# Tuning a minibinder against an Anaerolineae response regulator

The target is a response regulator from an Anaerolineae bacterium, possibly just one domain of it.

Target sequence: MSIKLLIIDDDPSITDMLGLVLPTKGFEVFSTNAGEDGLQATQTIDPDVVVLDLMMPGLDGWNLCKKIRSFSEVPILVLSAVIEARSMTRAMEQGANDYLTKPVPLDTLVTRIQHLARQ

Starting binder: MSIRERVEEIRRFLLGFMEEYPEQREFFKMVLEFLLDVAKEAGSLEEVDRVYDRFEGIIEREIRRKERERRR

Predicted complex (target, then binder):
Amino acid sequence: MSIKLLIIDDDPSITDMLGLVLPTKGFEVFSTNAGEDGLQATQTIDPDVVVLDLMMPGLDGWNLCKKIRSFSEVPILVLSAVIEARSMTRAMEQGANDYLTKPVPLDTLVTRIQHLARQ
Amino acid sequence: MSIRERVEEIRRFLLGFMEEYPEQREFFKMVLEFLLDVAKEAGSLEEVDRVYDRFEGIIEREIRRKERERRR
Repeated sequence: MSIKLLIIDDDPSITDMLGLVLPTKGFEVFSTNAGEDGLQATQTIDPDVVVLDLMMPGLDGWNLCKKIRSFSEVPILVLSAVIEARSMTRAMEQGANDYLTKPVPLDTLVTRIQHLARQ
Repeated sequence: MSIRERVEEIRRFLLGFMEEYPEQREFFKMVLEFLLDVAKEAGSLEEVDRVYDRFEGIIEREIRRKERERRR
């Protein structure tokens, strides 16, 4: 059984790159490029782990975490360029389980996703 | 050419793209990080080239998209 990932990032180059490389590590990868689409996909796909960005137009990642938590306990890994401690703390308070900053080594990303999926 | 020399060549290409397309710096930095990770495990130059060839299609599409936006 492969771990199902949902990647939510408004940058299609990021989602394309992750969709290219993460399946080679054994993951089944789905992606969306808008927070609203990601919220809907979380329900319909029922992923094992959600990987989301914070800075998105429309429904941003902090509010996306909050909305996901209204119906799911799915593990959430934030992957974002935002490095401010306050922003990271807010994401964790709104339901994120882990936080990685871009750029991230691939082996680190894989290990953290695997860790979350085992919870 | 060694794996190290090939990786350095690719790094120079990506750094050039980062200068020309600063809005895409995060993307190019991620490509470089992923390629460096692959290169650590690669046993041959062919393995490095196979991975980079797959990234190259994404890079080209992103550059083409940005060039269209600049023409507006």

All structures and binding effects described here come from computation, not from experiment.

## Helices 2 and 3 along the target's Asp16 to Thr24 stretch

The first variant is Val31Phe + Ile58His, and its predicted effect is negative. In the starting design, our first reference, Val31 on binder helix 2 rests against target Met17, and Ile58 on helix 3 lies against target Asp16. The variant has no reliable bound arrangement, so its new contacts cannot be read. Either larger ring might disturb the fit, and the starting design remains the reference.

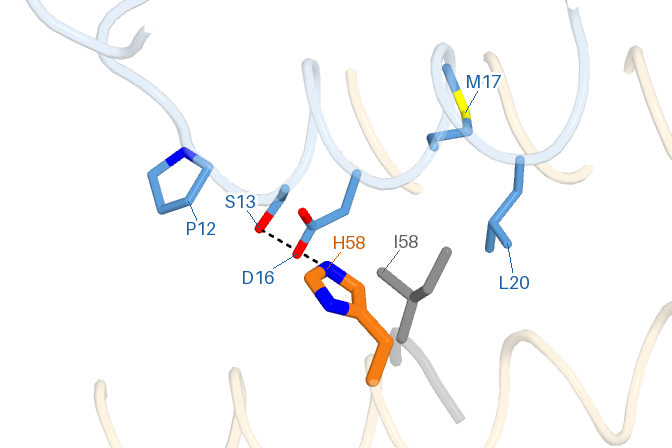
Ile58His near target Ser13, Asp16 and Met17, with the old side chain gray, the new one orange and target residues blue. Only one of the repeated predictions is pictured each time, with dashes for its possible hydrogen bonds; a bond that most other predictions lack is treated as absent in the text.

Ile58Met alone also has a negative predicted effect. The isoleucine touches target Asp16, whereas with methionine the binder cannot be placed with any certainty. Both residues are hydrophobic and similar in size, which suggests that isoleucine's compact, branched shape matters here.

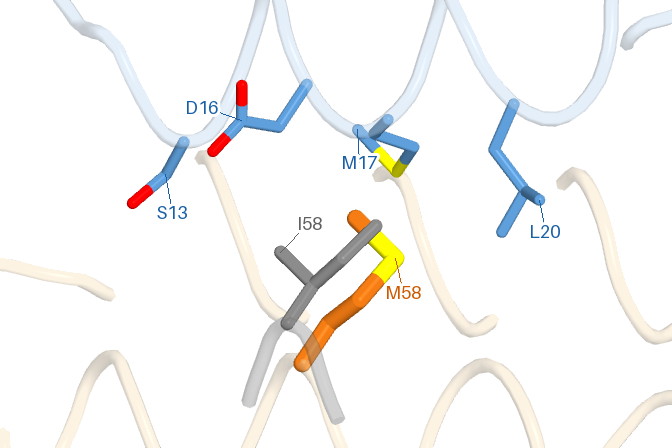
Ile58Met beside target Ser13, Asp16, Met17 and Leu20.

For Val51Met + Arg54Lys, both on helix 3, the predicted effect is positive. Binder Val51 has no lasting contact with the target, while the longer methionine just reaches target Leu20 and Thr24. Binder Lys54 lies against target Leu20, as the arginine did. A little extra hydrophobic cover may explain the gain, although neither mutation can be credited alone. This variant becomes the reference.

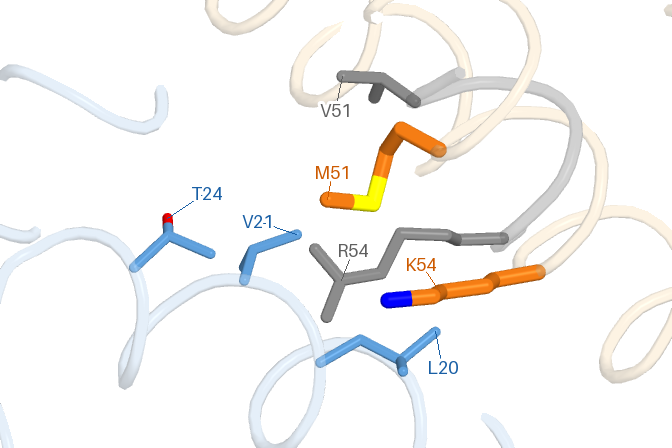
Val51Met + Arg54Lys with target Leu20, Val21 and Thr24.

## The polar rim

Asp37Ser, on helix 2, is predicted to be roughly neutral. Binder Asp37 forms a salt bridge with target Lys25 and touches target Leu106, but it also sits near the like charge of target Asp107. Serine keeps the Leu106 contact and hydrogen-bonds to Lys25. Giving up an attraction and a repulsion together plausibly evens out, and the reference keeps Asp37.

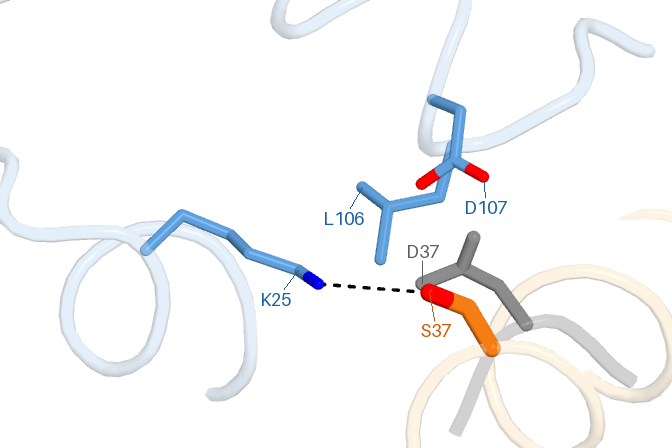
Ser37 in place of binder Asp37, near target Lys25, Leu106 and Asp107.

With Glu62Tyr, on helix 3, the predicted effect is positive. The glutamate hydrogen-bonds to target Ser13 but brings a negative charge close to target Asp11. Tyrosine is uncharged and rests against Ser13, which now hydrogen-bonds to binder Arg65. Elsewhere, binder Lys40 loses its salt bridge to target Asp107. Relief of the repulsion probably outweighs that loss, and Tyr62 joins the reference.

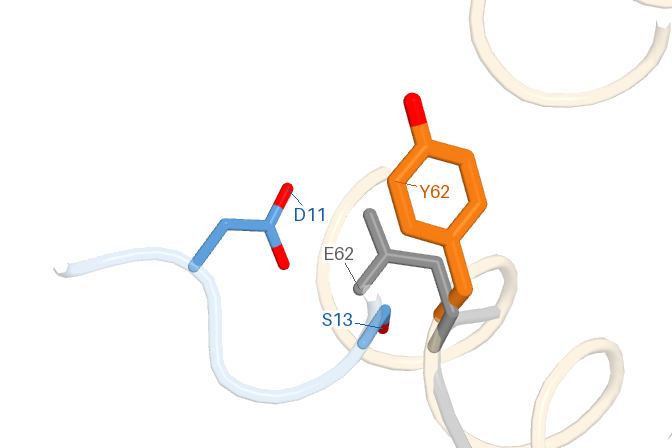
Glu62Tyr next to target Asp11 and Ser13.

## Helix 2 between target Met17 and Leu106

Met30Trp has a strongly negative predicted effect. In the reference, binder Met30 lies against target Met17. Tryptophan keeps that contact, extends to the target loop at Lys102, Pro103 and Val104, and hydrogen-bonds to the Val104 backbone. Meanwhile binder Lys29, Val31 and Arg65 lose their contacts with target Pro103, Met17 and Pro12, respectively. The bulky ring may pry its neighbors away, so a residue can gain contacts while the design gets worse.

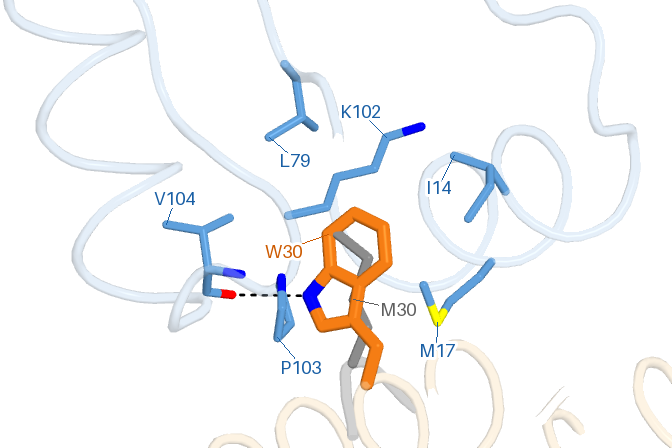
Met30Trp among target Ile14, Met17 and the Lys102 to Val104 loop.

The prediction for Phe34Leu is negative. Binder Phe34 sits in a hydrophobic patch formed by target Met17, Leu18, Val21 and Leu106, and leucine reaches all of these except Leu18. Binder Met30 picks up that contact, and the salt bridge from binder Lys40 to target Asp107 returns, but these do not compensate. The smaller side chain probably fills the patch less completely.

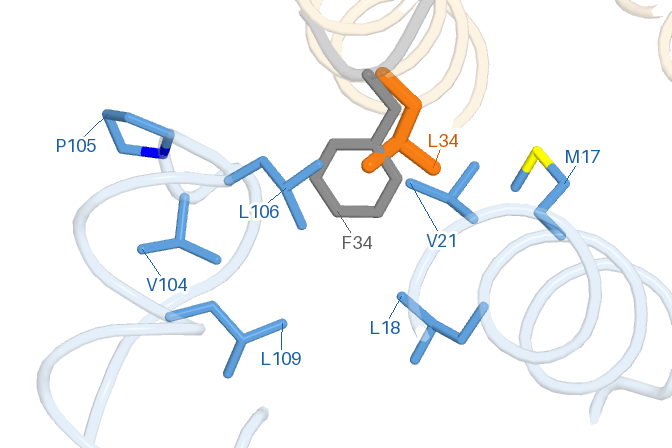
Phe34Leu with target Met17, Leu18, Val21 and Leu106.

Phe34Gly removes the side chain altogether, and the predicted effect is strongly negative. Of the patch that phenylalanine covers, glycine only grazes target Val21, and the binder shifts. Binder Ile58 gains target Leu20, but binder Phe27, Lys29 and Val31 lose target Ser13, Pro103 and Met17, respectively. The ring thus appears to anchor helix 2, although glycine's tendency to weaken helices may also contribute.

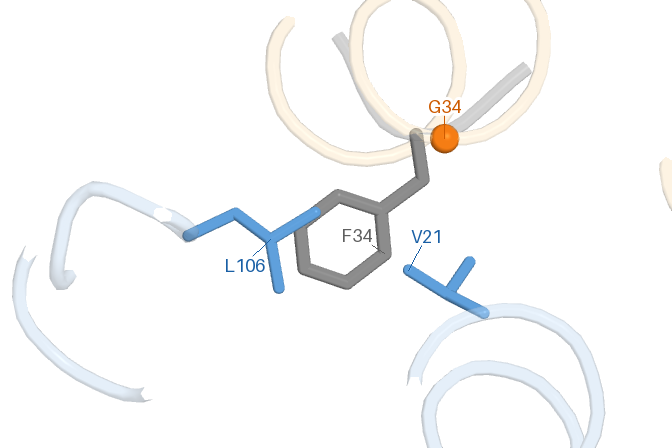
Phe34Gly near target Val21 and Leu106, with the old binder overlaid on the new pose.

A large negative effect is also predicted for Phe34Ile + Ile58His. In the reference, binder Phe34 covers its hydrophobic patch, while binder Ile58 touches target Ser13, Asp16 and Met17. The variant yields no dependable complex. Both positions have already proved sensitive on their own, so the damage cannot be assigned to just one.

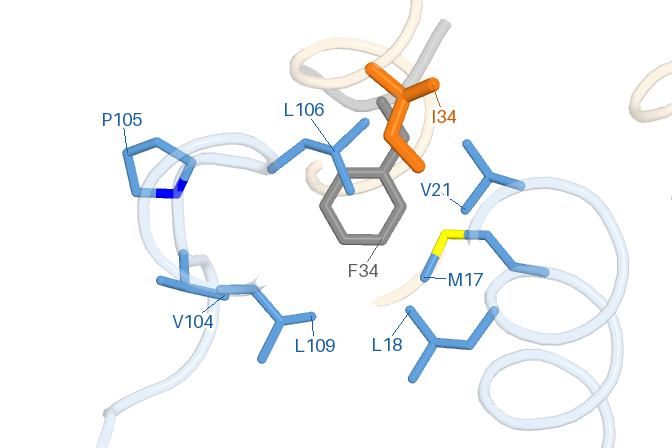
Phe34Ile with target Met17, Leu18, Val21 and Leu106.

## Across the two-helix face

For Lys54Phe, the predicted effect is negative and large. Both side chains lie against target Leu20, but with phenylalanine, binder Met51 loses its own contact with Leu20 and binder Arg65 leaves target Pro12. A rigid ring may crowd a spot that accommodates the flexible chains of lysine and arginine. A hydrophobic neighbor on the target does not guarantee that an aromatic residue will help.

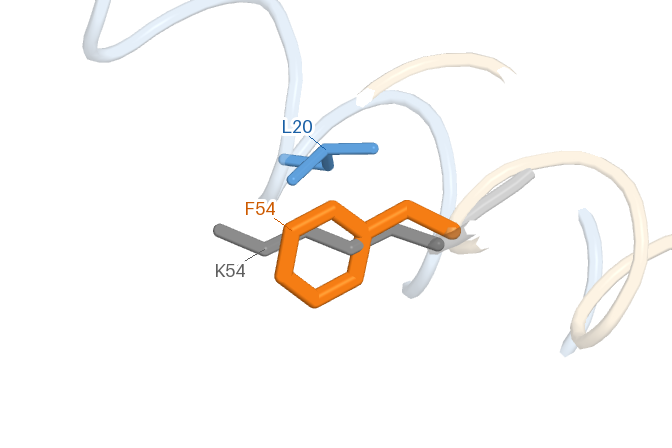
Lys54Phe beside target Leu20.

Ile58Ala comes out strongly negative in the prediction. Isoleucine spans target Ser13, Asp16 and Met17, and with alanine no trustworthy binding arrangement emerges. Alanine suits helices well, so the likelier problem is that a methyl group cannot fill the space isoleucine leaves.

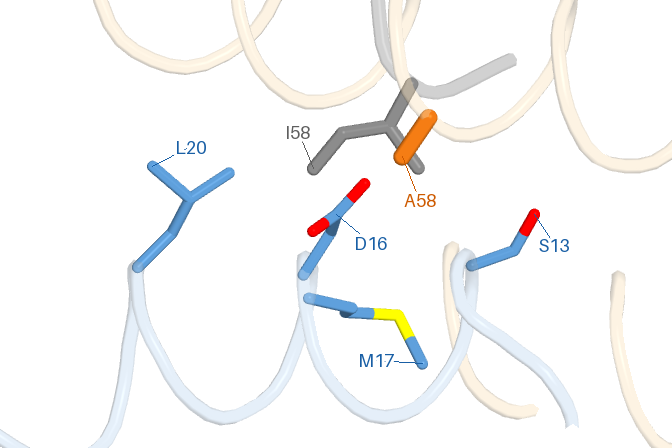
Ile58Ala with target Ser13, Asp16, Met17 and Leu20.

Back on helix 2, Met30Phe + Glu33Gln has a negative predicted effect. Where binder Met30 touches target Met17, phenylalanine also reaches target Ile14, Lys102, Pro103 and Val104. Binder Glu33 only brushes target Pro105, and glutamine adds similarly faint contacts with Pro103 and Val104. The contacts alone do not explain the decline. It resembles the tryptophan result and could reflect crowding at position 30, but the second mutation leaves that uncertain.

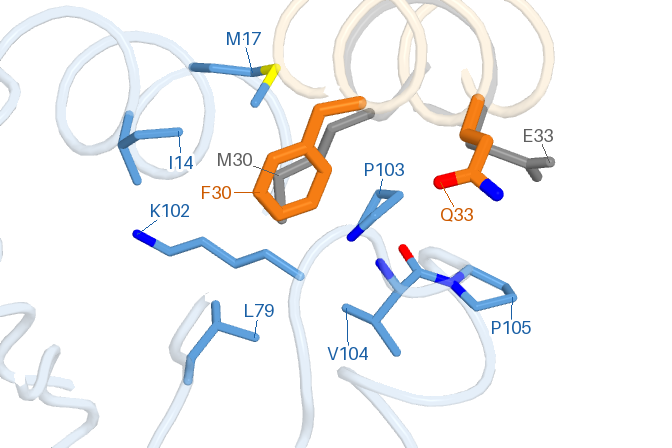
Met30Phe + Glu33Gln near target Ile14, Met17 and the Lys102 to Pro105 loop.

The predicted effect of Phe34Lys + Lys54Arg is strongly negative. Binder Phe34 covers the target's hydrophobic patch and binder Lys54 touches target Leu20, but the variant cannot be placed reliably. Burying a charge among hydrophobic residues is costly, and the starting design accommodates Arg54. That makes Lys34 the likelier cause, though it is not tested alone.

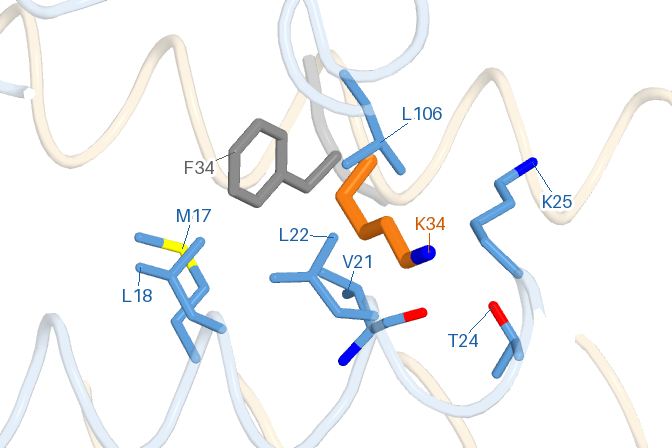
Phe34Lys near target Met17, Leu18, Val21 and Leu106, with the variant overlaid on the earlier design's pose.

Ile58Gln likewise carries a large negative predicted effect. Isoleucine's contacts with target Ser13, Asp16 and Met17 give way to a complex too uncertain to interpret. Glutamine could in principle hydrogen-bond to the serine or aspartate. Taken with methionine and alanine, however, this result suggests that the site needs a hydrophobic side chain of a particular shape.

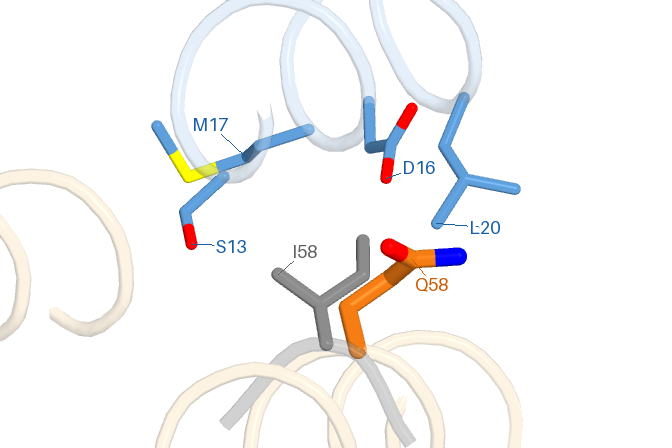
Ile58Gln beside target Ser13, Asp16, Met17 and Leu20.

## The edges of the interface and helix 1

Glu33Val leaves predicted binding essentially unchanged. The binder's glutamate only skims target Pro105, while valine sits more firmly against it. This edge contact apparently contributes little, or is offset by valine's lower preference for helices. The reference retains Glu33.

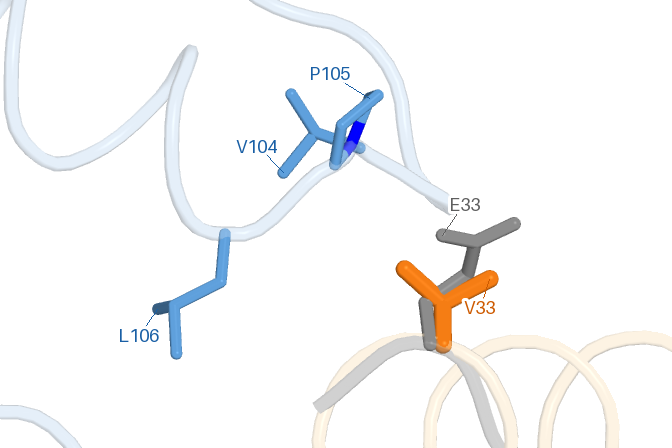
Glu33Val next to target Val104, Pro105 and Leu106.

For Lys29Leu + Met51Asp, the predicted effect is negative. Binder Lys29 rests on target Pro103 and binder Met51 on target Leu20, and neither replacement keeps a lasting contact. Leucine has less reach than lysine, and the short, charged aspartate is a poor partner for Leu20. Either loss could account for the result.

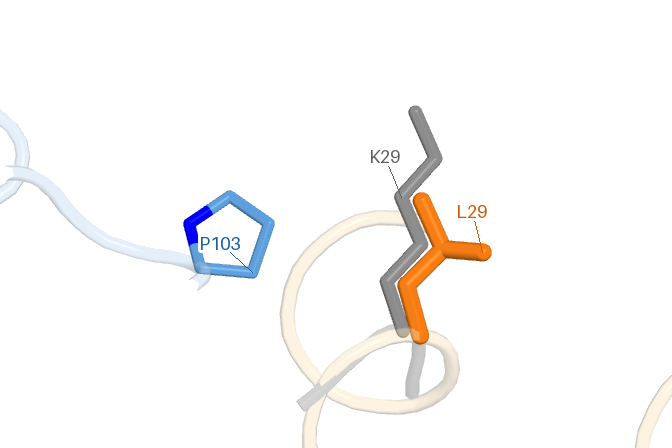
Lys29Leu near target Pro103.

Met18Ile, on binder helix 1, has a positive predicted effect. Neither methionine nor isoleucine makes a persistent contact with the target, so the interface contacts do not explain the gain. Altered packing within the binder is one untested possibility. This variant becomes the reference.

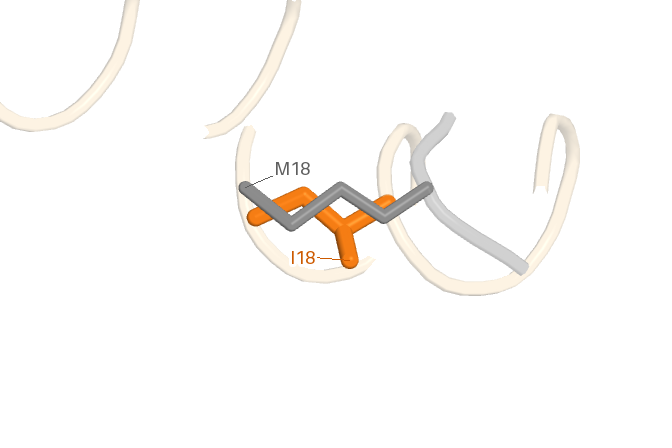
Met18Ile in the binder, with no target residue near enough to be drawn.

## What this target wants from a binder

The best design overall carries Met18Ile + Val51Met + Arg54Lys + Glu62Tyr. It is predicted to bind far better than the starting design, and its interface is modelled with confidence.

Final binder: MSIRERVEEIRRFLLGFIEEYPEQREFFKMVLEFLLDVAKEAGSLEEVDRMYDKFEGIIERYIRRKERERRR

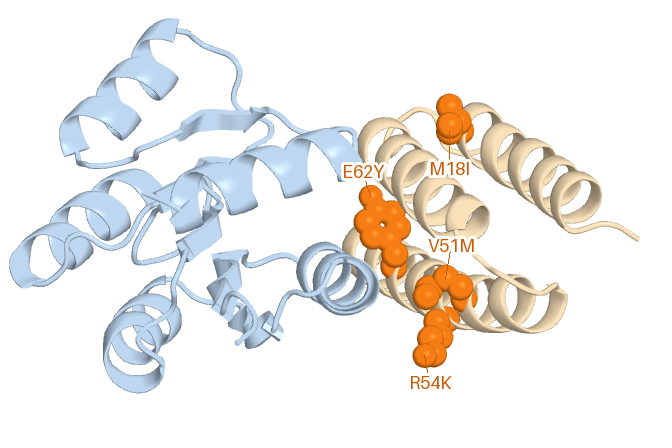
The whole final complex, with the target pale blue, the binder pale orange and the side chains that differ from the start as orange spheres.

The predictions favor a hydrophobic center built around target Met17. Binder position 34 does best with a large aromatic side chain, phenylalanine, which in the final design touches target Met17, Leu18, Val21, Val104 and Leu106. Position 58 favors the branched isoleucine against target Ser13, Asp16 and Met17, and position 30 favors a flexible methionine. Binder Phe27, Val31 and Phe55 also surround target Met17, though none is tested alone.

Around this center, the predictions favor long, flexible side chains, Met51 and Lys54, over target Leu20. Near the acidic target Asp11, they favor an uncharged tyrosine at binder position 62. In the final model, salt bridges line the rim: binder Arg61 and Arg65 pair with target Asp16 and Asp11, and binder Asp37 and Glu41 with target Lys25. Binder positions 33 and 37 tolerate some change, and isoleucine is preferred at position 18, away from the interface.

The predictions argue against smaller or charged side chains at binder position 34, any of the tested replacements for Ile58, bulky rings at 30 or 54, and a negative charge at 62.